# Reading a minibinder's interface with a bacterial acetyltransferase

This site on a putative bacterial acetyltransferase poses a mixed chemical problem. Methionines and aromatic rings lie among charged side chains and loops with exposed backbone groups. A partner has to cover the greasy surfaces while replacing the hydrogen bonds that polar groups lose when water is pushed aside.

Target sequence: MLWSKKHAQQGWFEVDVRKEDVTAPDVIALLQDHLKSMTMHSPPESIHALNADRLRQPDVTFWSARENGILLGCGALKELNSRHGEIKSMKTSPHHVRKGAANRILRHMLEEARRRGYQRISLETGSMEAFLPARRLYEKAGFQYCDPFAHYKENPNSLFMTLNIS

Starting minibinder, 77 residues: NNAFEGFEMNMDSEEMKQIGIAEAKGYAKENGIDYKDDKDLIKVAEYLLEELKKSPIKRPFLKFALQTAIRILKEEQ

Here is the predicted structure of the unmutated complex.
Amino acid sequence: MLWSKKHAQQGWFEVDVRKEDVTAPDVIALLQDHLKSMTMHSPPESIHALNADRLRQPDVTFWSARENGILLGCGALKELNSRHGEIKSMKTSPHHVRKGAANRILRHMLEEARRRGYQRISLETGSMEAFLPARRLYEKAGFQYCDPFAHYKENPNSLFMTLNIS
Amino acid sequence: NNAFEGFEMNMDSEEMKQIGIAEAKGYAKENGIDYKDDKDLIKVAEYLLEELKKSPIKRPFLKFALQTAIRILKEEQ
């Protein structure tokens, strides 16, 4: 209360991470812009609908990061079992870089994983150069490379990372 | 349009598979190519991937999606 009132009087705002519905218009726009860059022969809205359905499953929690109502990024945490979660769909807006949104969302998801009693949190990332900044962010957060987890199999396109949180 | 929009922090094999499948189906429809099963779809995806390699416009994420779809569909055979 007092913190919020004082910051408003000074014109300061902070990044707000909260549970979000994937159907919010600016969330849809963020996710669809990614798909548009990856498609030539199919409408991106059909792929988005399938992805949104997966993100709305009961074992998935989806968050947004916002500053002054402006979407900075998103991420999801899927429960693989009672002790193990998977980070999915981490994305940041190219229009709002250098805001720390990815780190803020990651920190939030790690706090949530601890509250849930998870002992481990894992993720799949890409092996190609475009994913290097993401890999470095996860490395700085303490993630280590690992063998494929859950139902994943080793393949040339993917790298897997994990963090023990117990 | 030469860059991936937004920072993608995760690789999502299920999403990449679905993109590759949708692109192969879309390409087949645009070109009047009938397909009846995944073996046919794999051939369409492989043809599209080869066409992308010849293109001066680089599309690394689409190529990645087609490669992922081809791999997974073959594993399911």

All structures and binding outcomes here are computed, and none comes from an experiment. Each mutant is built on the running best, initially the starting design, and its mutations are carried forward only if it outperforms that design in silico.

## The N-terminal loop and the first helix

We begin with M9Y+M11T+L62F. Binder M9 lies against target M90, A134, L137 and Y138, binder M11 meets target E124 through G126 and F131, and binder L62 touches target M40. The mutant is a far poorer predicted binder. It cannot be placed reliably on the target, so its contacts are unknown. The loop may miss its flexible methionines, though the ring at position 62 could also interfere.

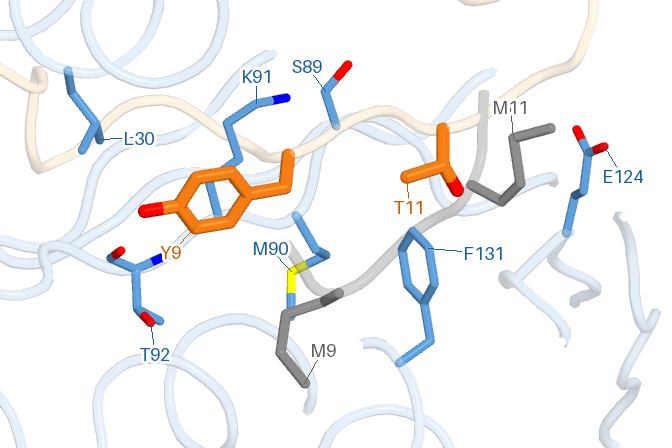
M9Y and M11T laid onto the earlier design's pose, with old side chains in gray, new ones in orange, and target residues including M90, E124 and F131 in blue. Here and below, any dashes link polar atoms that lie close in one sampled model; the discussion ignores those that don't recur across predictions.

In F4I+F7Y+I19H, binder F4 starts against target H34, binder F7 pairs its backbone with target T92, and binder I19 sits among target L35, M38 and I47. The result is a large predicted loss, with no dependable bound arrangement. A polar histidine plausibly suits that greasy patch poorly, but the loop mutations cannot be excluded.

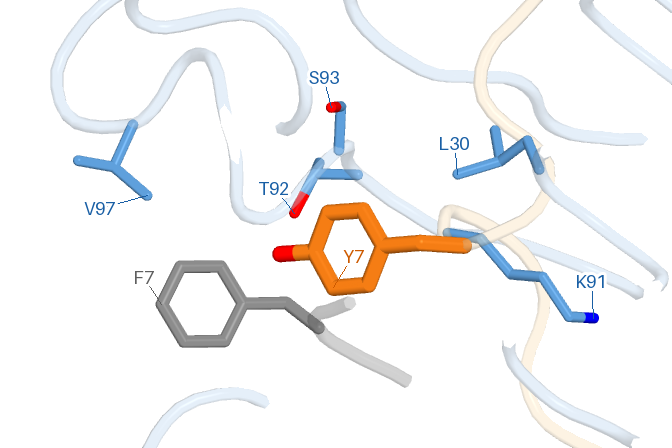
F7Y laid onto the earlier design's pose, near target K91, T92, S93 and V97.

F7M+D12T+Q18S replaces the ring beside target T92, an aspartate that grazes target K88 and E124, and a glutamine resting on target L50. The modelled interaction gets stronger, and this mutant becomes the running best. M7 reaches target H34 and P94, T12 leans on target K88, and S18 hydrogen-bonds to target R54. The loop also rearranges: binder E8 takes over the backbone pairing with target T92, and binder M9 lets go of target M90. Removing a negative charge near target E124 may help, although no mutation can be credited alone.

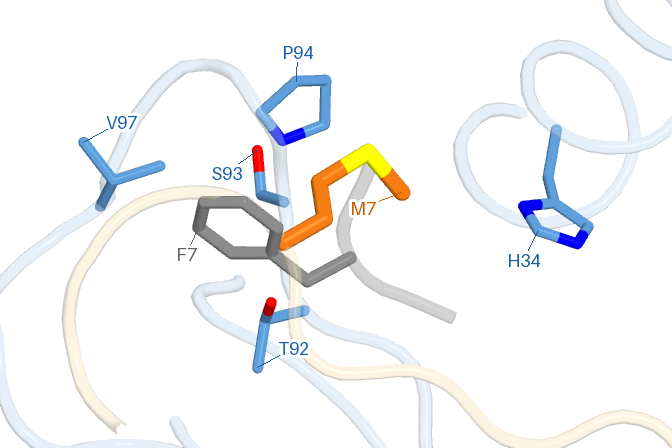
F7M with target H34, T92, P94 and V97.

M11L+I19T+L48V alters binder M11, now against target M38 and F131, along with I19, against target L35 and I47, and L48, against target H41. It underperforms in silico. L11 retains only target F131, T19 meets target M38 and I47, and V48 hardly reaches target H41. Binder M16 and L62 gain contact with target M38, but apparently do not make up for the shorter side chains.

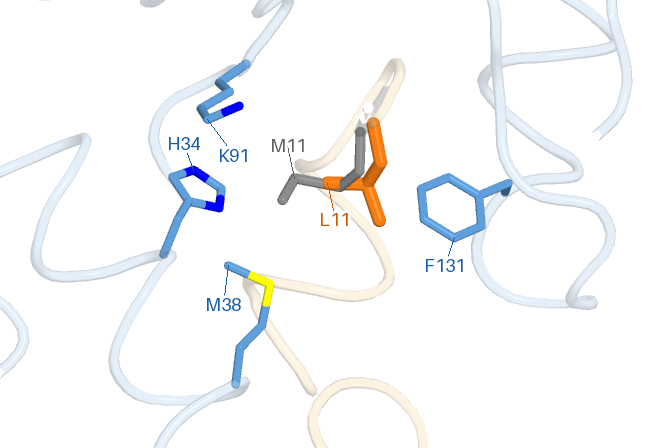
M11L among target H34, M38, K91 and F131.

## Around the target's T39–S42 loop

N1E+M7H+E23Y changes a terminal residue with no lasting contact, the methionine on target H34 and P94, and a glutamate in helix 1. That glutamate hydrogen-bonds to the backbone of target M40, H41 and S42, and to the S42 side chain. The combination is predicted to be very harmful. Y23 bonds to target T39 and the H41 backbone, H7 makes only glancing contacts, E1 stays free, and binder E8 loses target T92. A carboxylate can accept hydrogen bonds from several backbone NH groups at once, a role that tyrosine probably cannot fill.

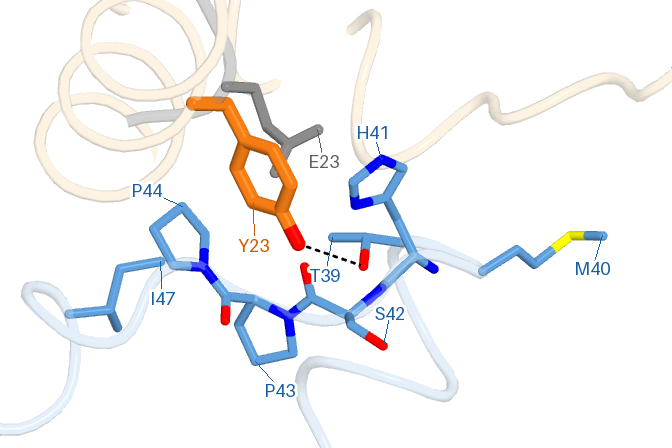
E23Y beside target T39 through P44 and I47.

With N1R+I19W+R71Y, the free terminus changes along with the isoleucine on target L35 and I47 and the arginine on target N155. The modelled interaction gets much weaker, and no trustworthy placement emerges. Tryptophan may be too bulky for the space that isoleucine occupies, though its effect is not separated from the others.

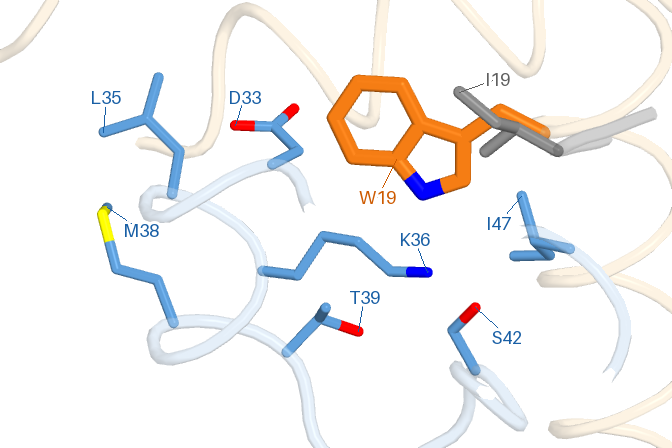
I19W with target L35, M38, T39 and I47.

T12D+A22S+G26A restores the original aspartate where threonine touches target K88. It also changes binder A22, against target I47, and G26, just within reach of target H41. This is a much poorer predicted binder. The binder shifts, A26 contacts target H41, and D12 and S22 only brush the target. Binder M7 and E8 lose target P94 and T92, respectively. Extra atoms on this close-fitting helix face may displace it, and D12 may be repelled by target E124.

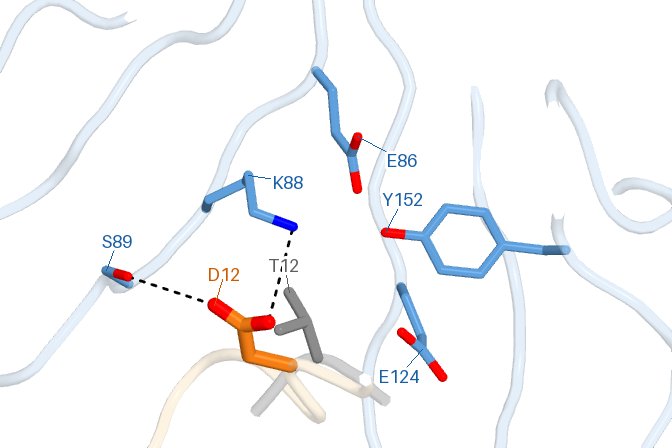
T12D near target E86, K88 and E124.

In E8D+E23H+L62N, binder E8 starts paired with target T92 and touching A102, P133 and A134. Binder E23 holds the target's T39–S42 loop, and binder L62 covers target M40. A large predicted loss follows. D8 forms a salt bridge with target K91, H23 bonds to the backbone of target M38, and N62 touches that same methionine. The binder loop returns toward its starting backbone pairing. The new salt bridge seems insufficient to offset the lost E23 network and the other changes.

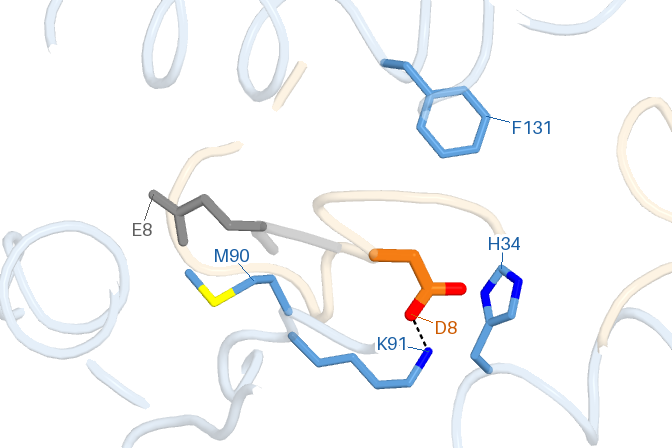
E8D with the old binder laid onto the new pose, near target H34, M90, K91 and F131.

## The E124 strand and the interface edges

T12L+S13E+E30L replaces the threonine on target K88, a serine whose backbone and side chain hydrogen-bond to target E124, and a glutamate bonded to target H41. The mutant underperforms badly in silico, and its position on the target is uncertain. A likely contributor is E13, which would put one carboxylate beside another. Leucine at position 30 also has no side-chain group for hydrogen bonding.

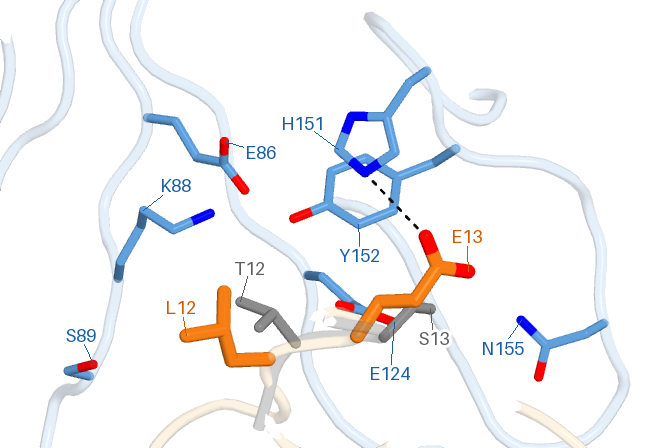
S13E and T12L with target K88, E124 and Y152.

F4Q+L62I+R71T involves binder F4, which has no persistent contact in the running best, L62 on target M40, and R71 on target N155. It is a poorer predicted binder. Q4 finds target V97 and I62 spreads across target M38, T39 and M40. However, T71 scarcely reaches target N155, and binder Q67 loses its hydrogen bond to target N157. Losses along this edge of helix 3 may outweigh the added packing.

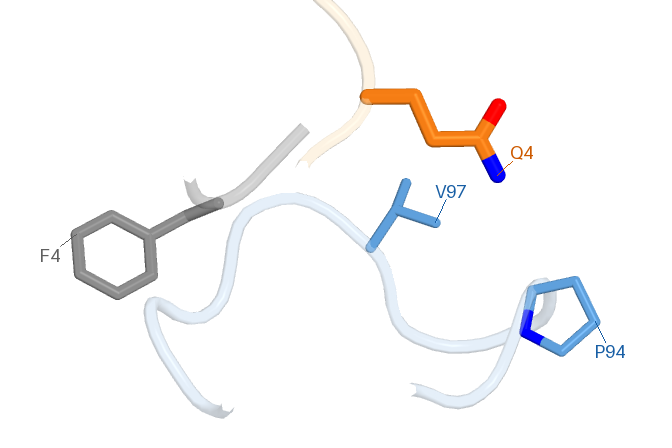
F4Q with the old binder laid onto the new pose, beside target P94 and V97.

G6V+M7S+S13N changes a glycine that skims target V97, the methionine on target H34 and P94, and the serine bonded to target E124. The predicted loss is large, and the complex is too uncertain to read. Valine could restrict the loop's backbone, serine offers less nonpolar surface than methionine, and asparagine may not reproduce the bonding geometry of S13.

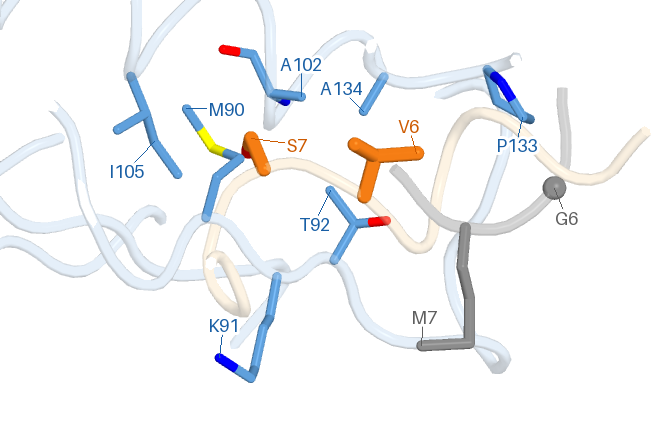
M7S and G6V laid onto the earlier design's pose, with target K91, T92, A102 and P133.

In M11F+S13V+E75L, the outgoing methionine contacts target M38 and F131, the serine bonds to target E124, and the glutamate lightly touches target K153. Together these mutations are predicted to be strongly harmful, leaving no reliable pose. Valine lacks serine's hydroxyl, and a rigid ring may crowd position 11. The losses with glutamate, asparagine and valine at position 13 all fit a preference for a small hydrogen-bond donor, though each comes with other mutations.

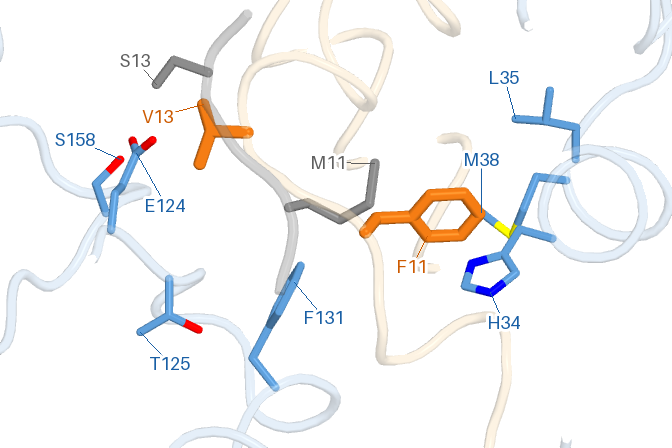
M11F and S13V among target M38, E124, T125 and F131.

N1D+S18Q+F64Q alters the unengaged terminus, the serine bonded to target R54, and a helix 3 ring lying on target M128, F131 and N157. The modelled interaction gets weaker. D1 remains unengaged and Q18 makes only faint contacts. Q64 gains a hydrogen bond to the backbone of target N157 but loses target F131, and binder T12 leaves target K88. The new bond may not repay the lost aromatic packing and the lost bond to R54.

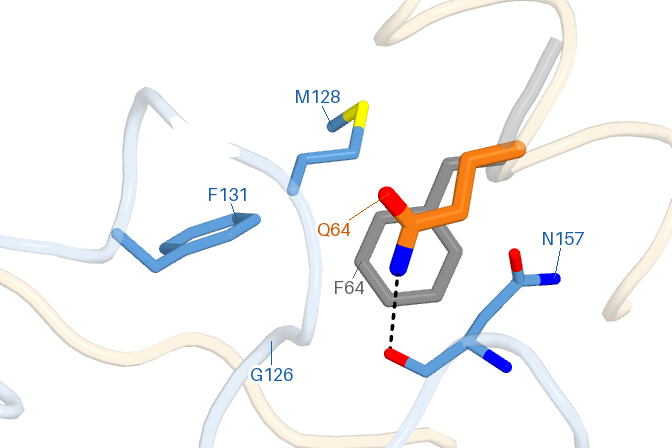
F64Q with target G126, M128, F131 and N157.

F4D+R59V+R71L replaces the loosely held binder F4 and the arginines that touch target M40 and N155, respectively. The outcome is a predicted loss. V59 still contacts target M40, while D4 hovers near target V97 through A101 and L71 only grazes target E154. Binder E8 loses target T92 and A102, although binder E5 and N10 gain contacts. Either the loop rearrangement or the loss of R71's reach could be responsible.

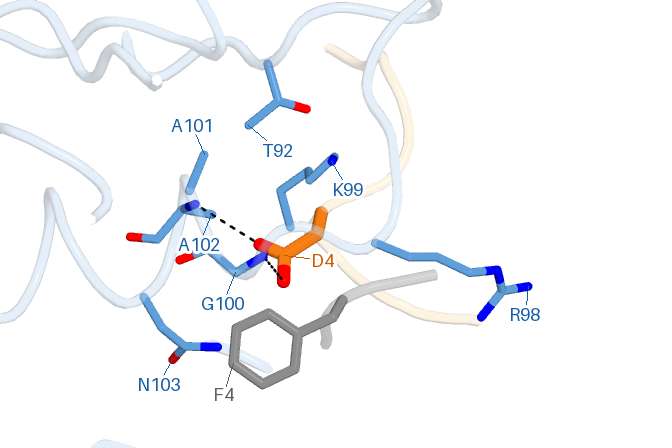
F4D near target T92 and R98 through N103.

## Target H41 and the M38–F131 surface

E14A+E30Q+L48V removes a glutamate that touches target R54 and forms a salt bridge with target K88, and changes binder E30 and L48, both neighbours of target H41. The mutant is a far poorer predicted binder. Q30 preserves the hydrogen bond to H41, but V48 nearly loses touch and A14 has no stable partner. Binder E8 trades target T92 for K91. Losing negative charge near the target's basic residues may matter, as may the shorter side chain at position 48.

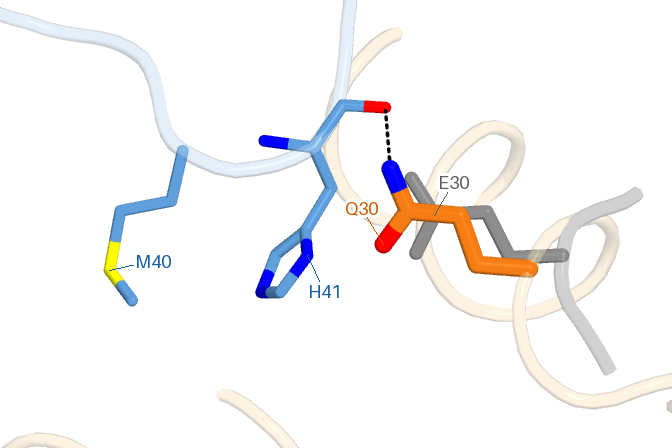
E30Q beside target M40 and H41.

N1A+E23D+E30N changes the free terminus and shortens both the glutamate holding the target's T39–S42 loop and the one bonded to target H41. It underperforms by a wide margin in silico, with no credible docking to inspect. Aspartate keeps the charge at position 23, which suggests that reach matters too, although E30N could also account for the loss.

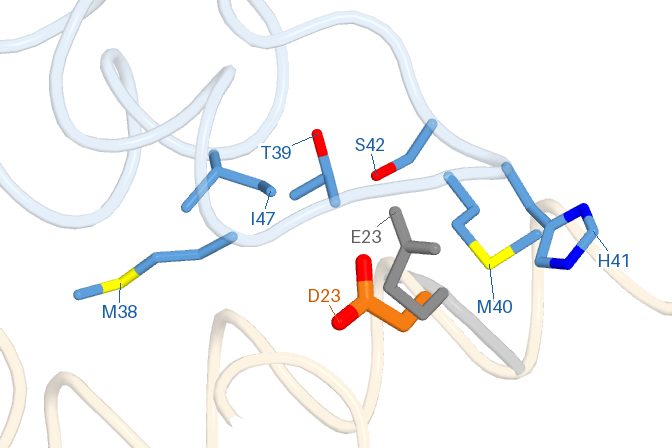
E23D laid onto the earlier design's pose, with target T39, M40, H41 and S42.

M9F+L62I+T68I starts from a methionine on target K91 and F131, a leucine on target M40, and a threonine just brushing target N157. It is a better predicted binder and becomes the running best. F9 nestles against target H34, M38 and F131, I62 spans target M38 through M40, and I68 rests on target N157. Binder E14 gains a salt bridge with target R54, and binder N10 and M11 engage target K91, while binder E8 and T12 give up some contacts. Fuller nonpolar packing is a plausible explanation. L62I makes the same contacts in an earlier losing mutant, so these alone do not guarantee a gain.

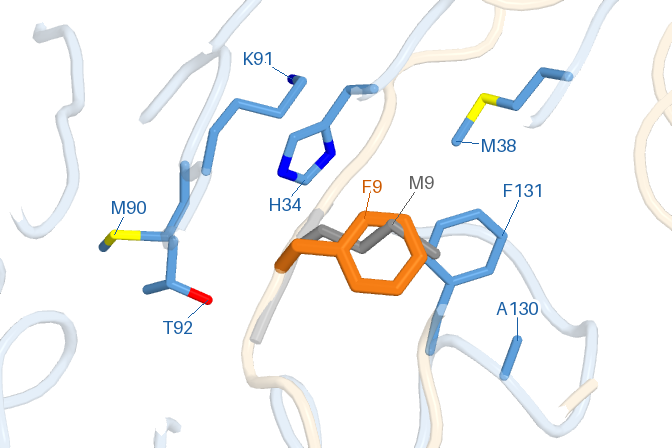
M9F among target H34, M38, K91 and F131.

## What this target wants from a binder

The overall best design carries F7M+M9F+D12T+Q18S+L62I+T68I and is a far better predicted binder than the start.

Final sequence: NNAFEGMEFNMTSEEMKSIGIAEAKGYAKENGIDYKDDKDLIKVAEYLLEELKKSPIKRPFIKFALQIAIRILKEEQ

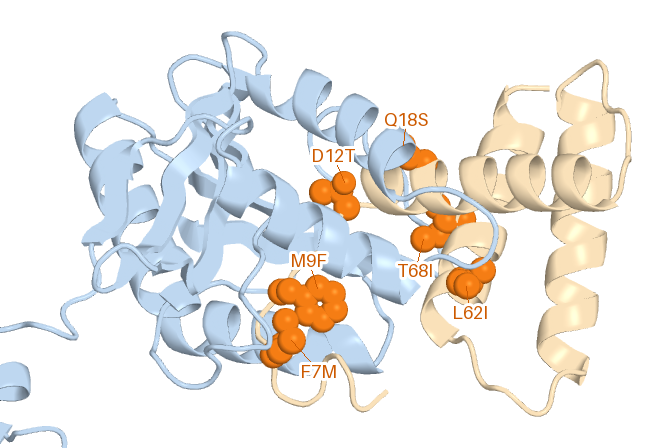
The whole final complex, with the target in pale blue, the binder in pale orange, and side chains that differ from the start as orange spheres.

Because every mutant combines mutations, preferences at single positions are inferences. In the binder's loop, the predictions favor nonpolar side chains: M7 toward target P94, and F9 and M11 over target M38 and F131, followed by a neutral T12. Along helix 1 they favor a small donor, S13, for target E124, with E14 and S18 for target R54. I19 and the small A22 suit the greasy patch around target I47, and a full-length glutamate at position 23 suits the backbone of target M40 through S42.

Binder Y27, E30 and L48 surround target H41. On helix 3, the favored design presents hydrophobic F61, I62, F64 and I68 to the surface formed by target M38, M40, M128, F131 and N157, with the long, polar R71 reaching target N155.

The predictions argue against polar or oversized residues at binder position 19, replacing S13 or E23, enlarging A22 and G26, and shortening E14, L48 or R71. They also favor checking the whole interface after each change, since a new hydrogen bond or salt bridge often comes with a rearranged loop and an overall predicted loss.